Designing a minibinder for an RCK N-terminal domain

A phenylalanine on the target's first strand sits between a helix and the edge of a beta sheet, with aliphatic side chains close by and charged ones farther out. This site belongs to an RCK N-terminal domain-containing protein from Endomicrobiia, of which the sequence here may be a single domain.

Target: MKKKQFAIIGLGTFGYNVAVELVKKDIQVLAIDNDSEAVNRISRFVTQALVADATDEKVMEDAGVAYCDSVVISIGGNIETSILSTLIVKELGVKNVIVKSSSRWHSKVVAKLGVDTVVYPEFEMAKNL

Starting binder: QRPKPEIDFSGTPESVERTVKEIAKYFDNDPEVVKELEEIARNYPPSKAQTRLIVVLLIRRAQ

The 63-residue binder pairs its first strand with target V118 and Y120, while its third helix lies across that phenylalanine, target F6, and the neighboring helix. Every structure and binding outcome here is a prediction, with no experimental measurement behind it. Each variant is compared with the parent sequence, meaning the best design so far.

1. K4L+F9D+R61M is predicted to reduce affinity. Binder F9 packs against target F14 and V119 and shares a backbone hydrogen bond with Y120; aspartate trades all this for a salt bridge to target K100. Binder M61 cannot keep arginine's hydrogen bonds to target N96, D116 and T117, while binder L4 adds contact with T117. The cost cannot be assigned to one replacement.

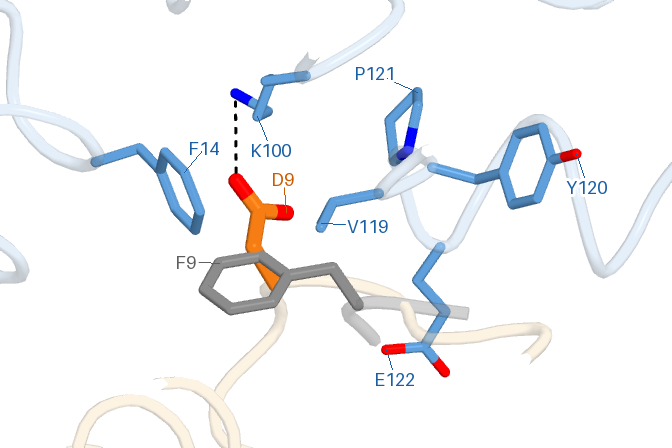
F9D near target F14, K100 and V119, with the old side chain gray, the new one orange and target residues blue. Dashes in these pictures mark polar contacts in a single prediction; the text goes by what most predictions agree on, which may be fewer bonds.

2. Applied to the parent sequence, K4H+T51I+L57F is expected to strongly disfavor binding. The original residues touch target D116 (position 4), N17 and V18 (position 51), and T117 (position 57). The variant cannot be placed reliably on the target, so no new contacts explain the drop.

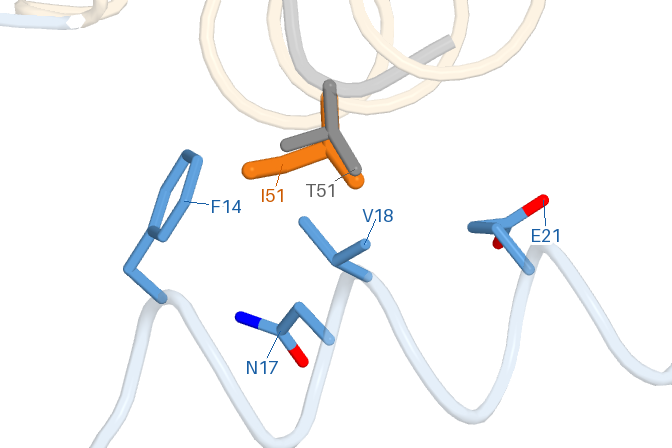
T51I beside target F14, N17, V18 and E21.

3. S47K+L58R is predicted to bind much less strongly. Binder S47 has no lasting target contact, but L58 nestles among target F6, V72 and I98. Putting a charge in that hydrophobic pocket is the likely problem, though the variant's binding position is uncertain.

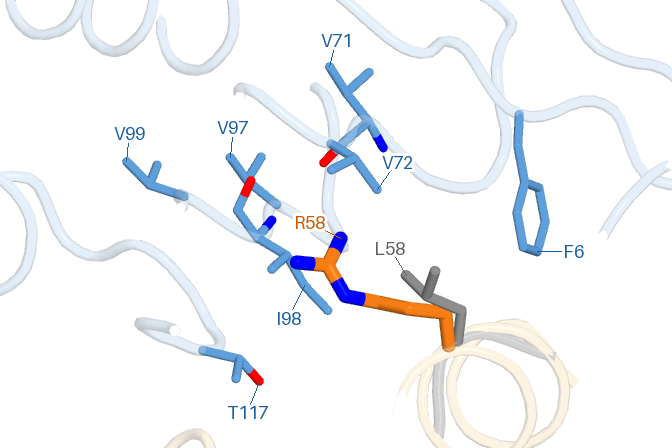
L58R, overlaid on the parent's pose, among target F6, V72 and I98.

4. The modelled interface after F9L+E36W is plausibly less stable. Binder L9 keeps phenylalanine's partners and adds packing with target Y120 and P121, while position 36 only grazes target K25 before and after. Binder I7 shifts from target V119 to T117, and binder I59 loses target L22, which may reflect a poorer overall fit.

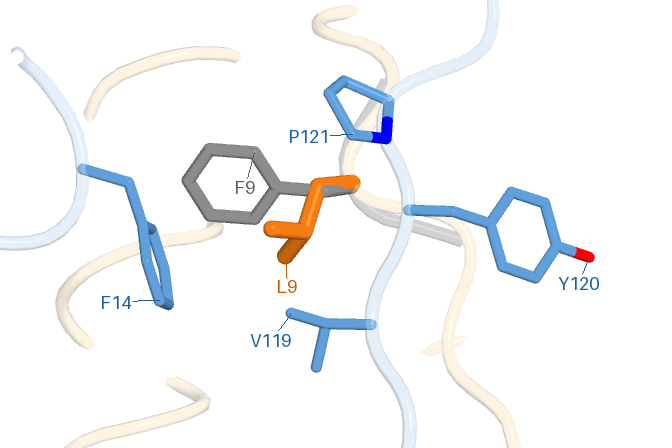
F9L beside target F14, V119, Y120 and P121.

5. What K4L+F9D does to predicted binding is reduce it. The parent's contacts are with target D116 at position 4 and target F14, V119 and Y120 at position 9, but the variant yields no dependable structure for comparison. The pair is unfavorable in this parent even without R61M.

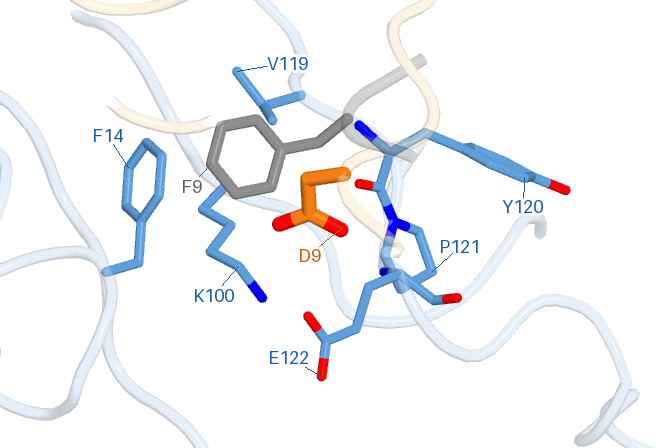
F9D with target F14, K100, V119 and Y120.

6. K4V+R52L+R61Q is predicted to bind the target better, and becomes the parent sequence. Binder V4 leaves target D116 for A111 and T117, a reasonable setting for a small nonpolar group. Binder L52 still rests against target E21, whose salt bridge passes from R52 to binder K48. Binder Q61 retains a hydrogen bond to target T117, and binder I54 gains target V119. Added packing with some polar bonding preserved may explain the gain.

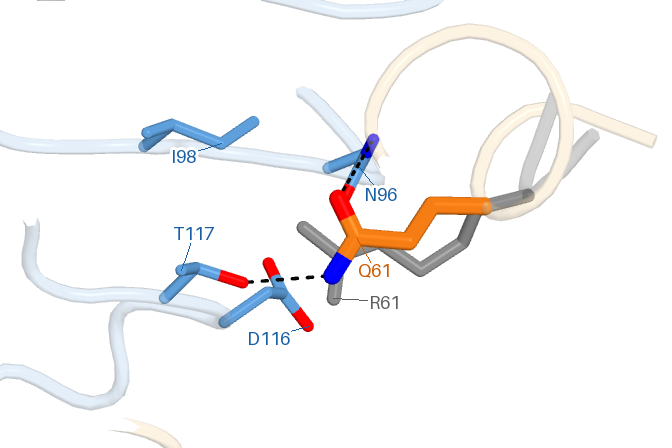
R61Q near target N96, D116 and T117.

7. D8Y+A62Y is computed to be a strongly affinity-reducing change. Position 8 stays against target Y120. Binder Y62 hydrogen-bonds to target D69 but gives up alanine's contact with target F6 and backbone bond to target K4. The ring may displace the helix end, and the binder's salt bridge to target E21 also disappears.

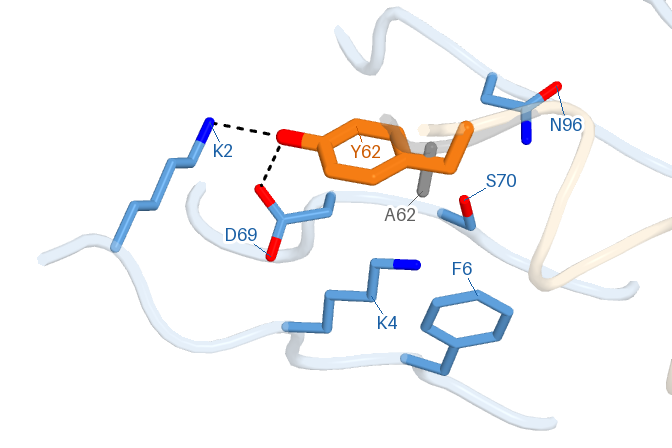
A62Y among target K4, F6 and D69.

8. R18W+Q61T disfavors binding in the prediction. Position 18 has no consistent target contact in either form. The shorter binder T61 hydrogen-bonds to target N96 instead of T117, perhaps lacking glutamine's reach, and binder I54 loses target V119.

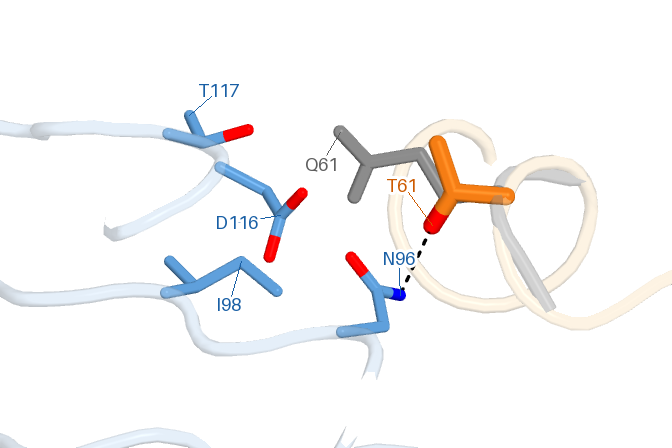
Q61T beside target N96 and T117.

9. V4L+I54V is expected to bind about as strongly as the parent sequence, which is retained. Binder L4 adds target D116 and V118, while the smaller binder V54 keeps target F14 but loses V119. The effects may cancel, or both may be minor.

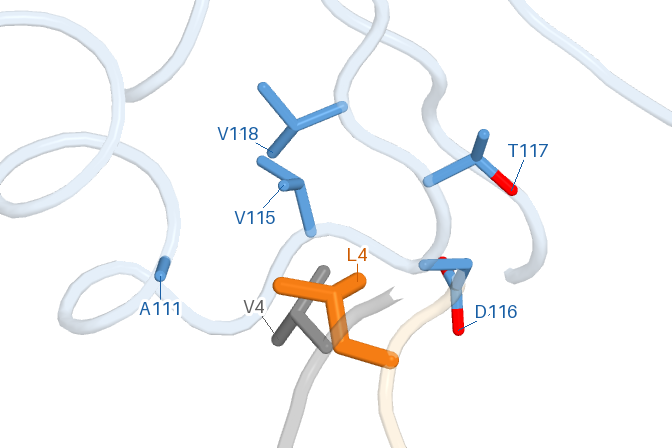
V4L near target A111, D116, T117 and V118.

10. After L58F+I59M, the computed interface is plausibly less stable. Binder M59 keeps target L22, K25 and I27, and binder F58 extends from its pocket to target F14 and V18. However, binder I7 and I54 lose target V119, and binder T51 loses target V18. The larger ring may disturb the packing around it.

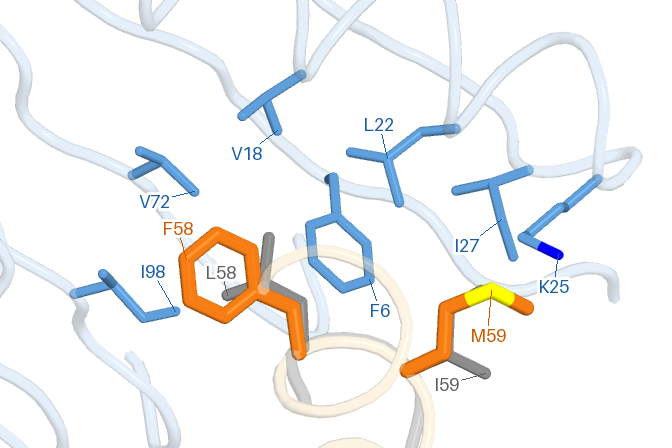
L58F+I59M among target F6, L22, I27, V72 and I98.

11. The expected effect of F9H+L58V is to reduce binding. Binder H9 preserves phenylalanine's contacts with a more polar ring. Binder V58 no longer reaches target V72, suggesting an underfilled pocket, and the salt bridge to target E21 is lost too.

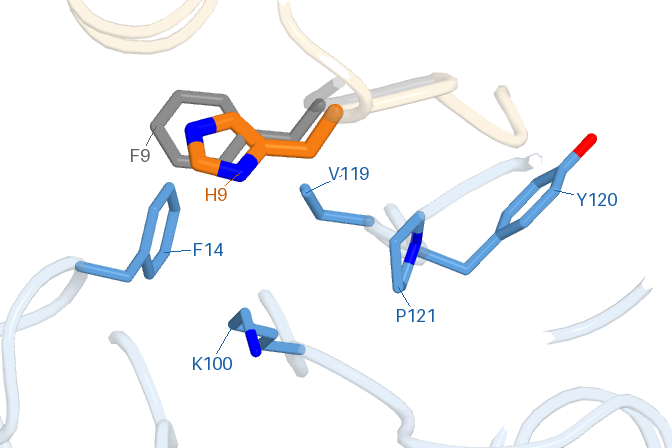
F9H beside target F14, V119 and Y120.

12. P5R+D8I+L58W is predicted to bind far worse. Positions 5 and 8 keep their partners, while binder W58 spreads to target I8, V18, L22 and V71 and hydrogen-bonds to S70. Elsewhere, binder I7 loses target V119 and the salt bridge to target E21 breaks. Tryptophan may touch so much simply because it is too big.

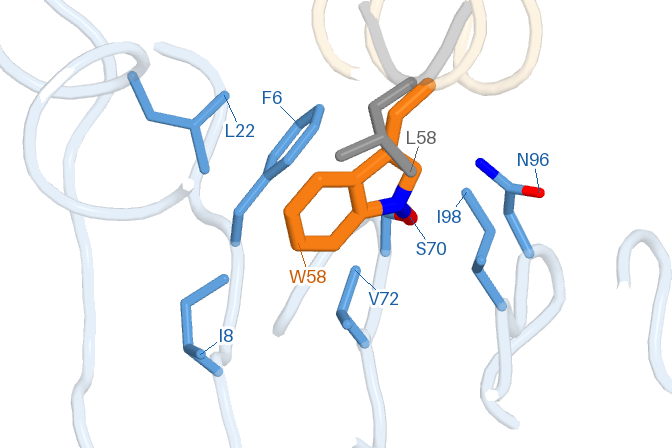
L58W among target F6, I8, L22, S70 and V72.

13. P5L+T51I is predicted to enhance affinity greatly, and both replacements are carried forward. Unlike proline, binder L5 has a backbone NH to donate, and it extends the strand pairing to target D116. Binder I51 replaces threonine's hydroxyl with hydrocarbon and adds target F14 to N17 and V18. Either or both could drive the gain, which comes despite losing the salt bridge to target E21.

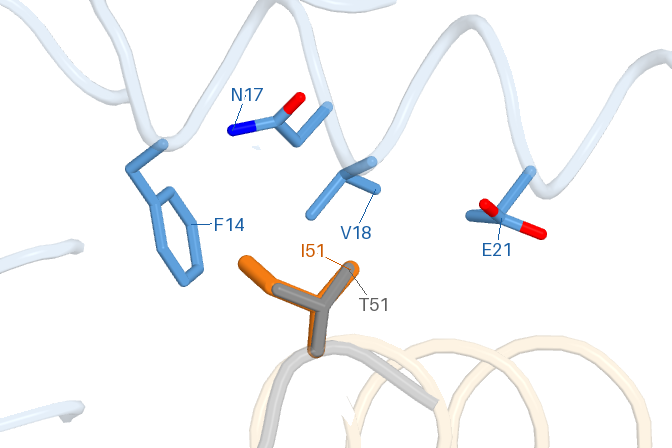
T51I with target F14, N17 and V18.

14. Applied to the new parent sequence, E6F+F9Y+V55W is computed to sharply disfavor binding. In the parent, binder E6 touches target Y120, binder F9 meets target F14 and V119, and binder V55 sits against target V18. Tryptophan could crowd that last contact, but there is no trustworthy structure to confirm it.

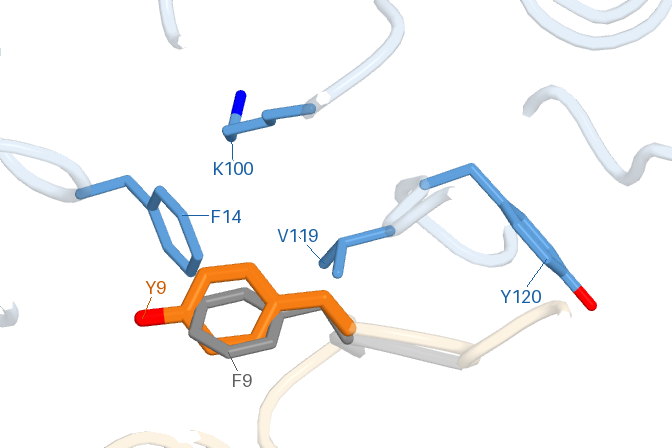
F9Y near target F14, K100, V119 and Y120.

15. E6I+F9D is predicted to bind more strongly, and becomes the parent sequence. Binder I6, whose branched side chain suits a strand, moves from target Y120 to V118 and M125. Binder D9 gives up target F14 and the Y120 backbone bond, but forms a salt bridge with K100 while still touching V119. Binder D8 gains a hydrogen bond to the target E122 backbone. F9D also appears in the unfavorable variants 1 and 5, so either its value depends on its surroundings or E6I outweighs its cost.

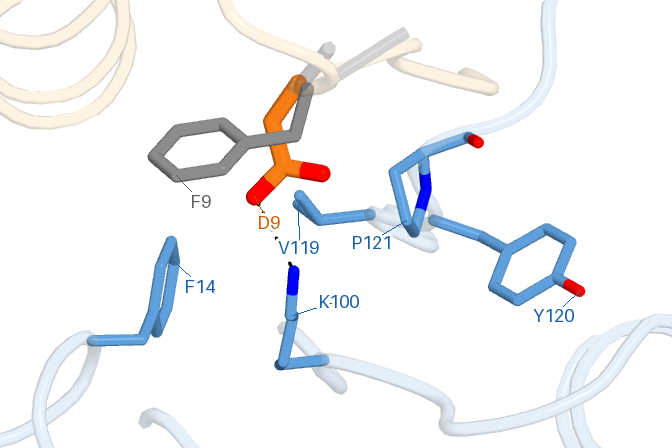
F9D beside target F14, K100 and V119.

16. The modelled interface after L58M+A62M is plausibly as stable as before, and the parent stays. Flexible, nonpolar binder M58 meets the same target F6, V72 and I98 as leucine. Binder M62 reaches target D69 and N96 but loses its backbone bond to target K4, and binder Q61 lets go of target N96 and T117, possibly an even trade.

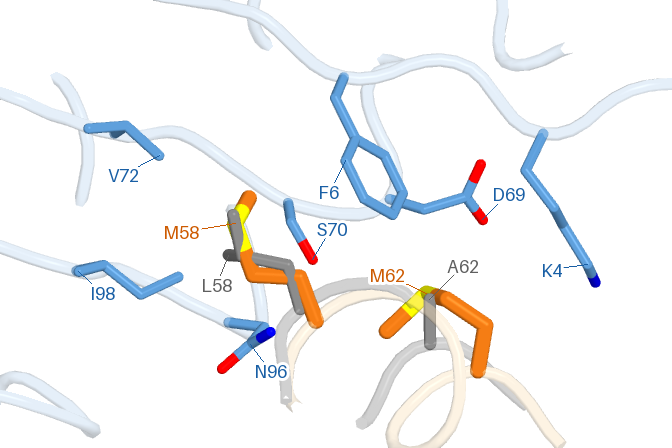
L58M+A62M among target K4, F6, V72, N96 and I98.

17. D8N+L52I does essentially nothing to predicted binding and is not kept. Binder I52 touches target E21 just as leucine does. Binder N8 loses hydrogen bonds to the backbone of target E122 and F123, but new ones from binder D9 to target Y120 and binder S10 to target E122 may compensate.

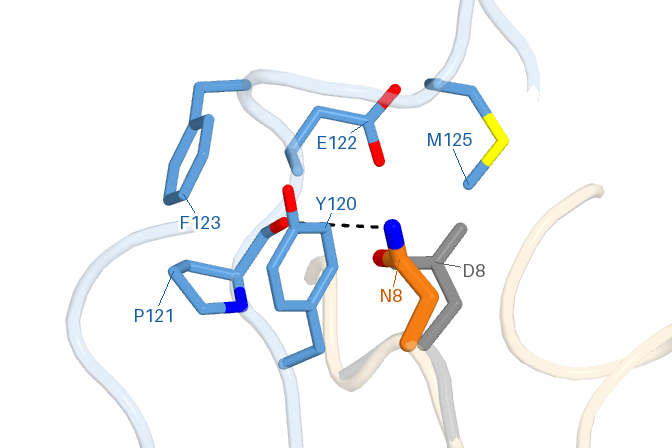
D8N near target Y120, E122 and F123.

18. D8Y+I54L is expected to bind the target worse. Binder L54 keeps target F14 and V119. Binder Y8 lies against target Y120 and E122 without aspartate's hydrogen bonds, and binder D9 gains backbone pairing but loses target K100 and V119. That rearrangement seems the likelier cause.

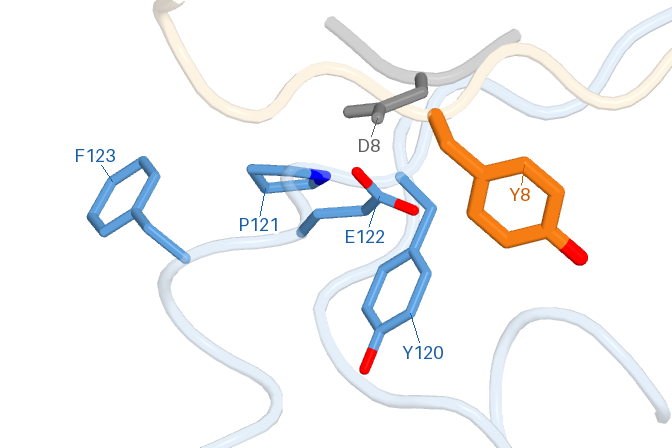
D8Y beside target Y120, E122 and F123.

19. L58H+I59F is predicted to reduce affinity greatly. Binder H58 hydrogen-bonds to target S70, which may not repay the cost of burying a polar ring among F6, V72 and I98. Binder F59 keeps target I27 but loses L22 and K25, so both replacements may contribute.

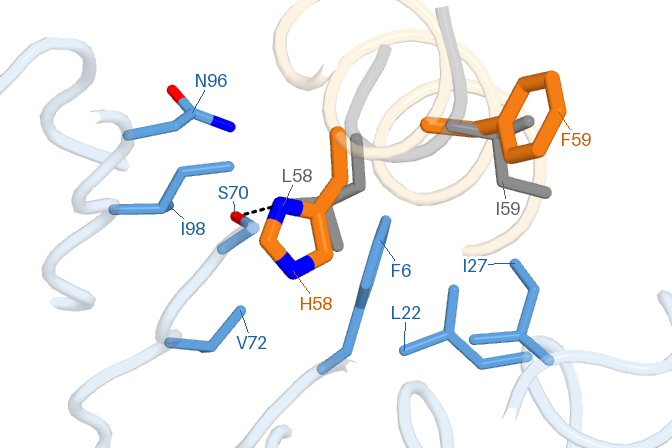
L58H+I59F among target F6, L22, I27, S70 and V72.

The best design overall is variant 15, predicted to bind far better than the start. It carries K4V+L5's replacement P5L+E6I+F9D+T51I+R52L+R61Q.

Final binder: QRPVLIIDDSGTPESVERTVKEIAKYFDNDPEVVKELEEIARNYPPSKAQILLIVVLLIRQAQ

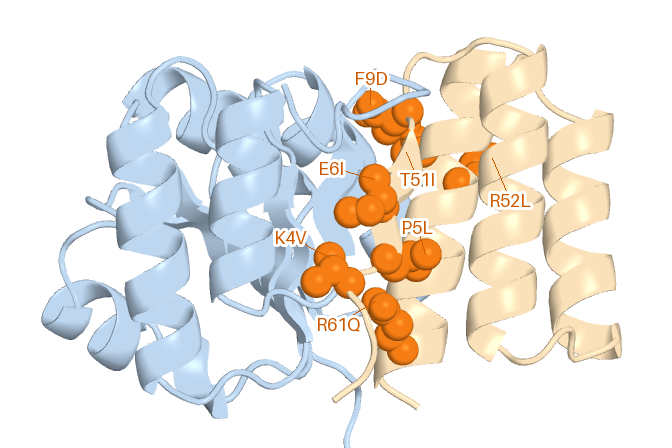
The final complex, with the target pale blue, the binder pale orange and side chains that differ from the start as orange spheres.

What does this target want? No replacement is tested alone, so preferences at single positions are inferences. The predictions favor a binder strand that pairs with target D116, V118 and Y120, with aliphatic side chains at binder positions 4 to 7. They favor a small polar residue, aspartate or asparagine, at position 8. Aspartate at position 9 can pair with target K100, but is part of a gain only alongside I6 in the remodelled strand.

On the binder's helix, the predictions favor leucine or methionine at position 58, in the pocket formed by target F6, V72 and I98. Binder I51, I54, V55 and I59 cover the neighboring surface around target F14, V18 and L22, and binder Q61 supplies hydrogen bonds at the rim. The predictions argue against charged, aromatic or undersized residues at position 58, and, less certainly, against bulky rings at 8, 55, 59 and 62. Side chains that fit the available space appear to matter more than side chains that touch more of the target.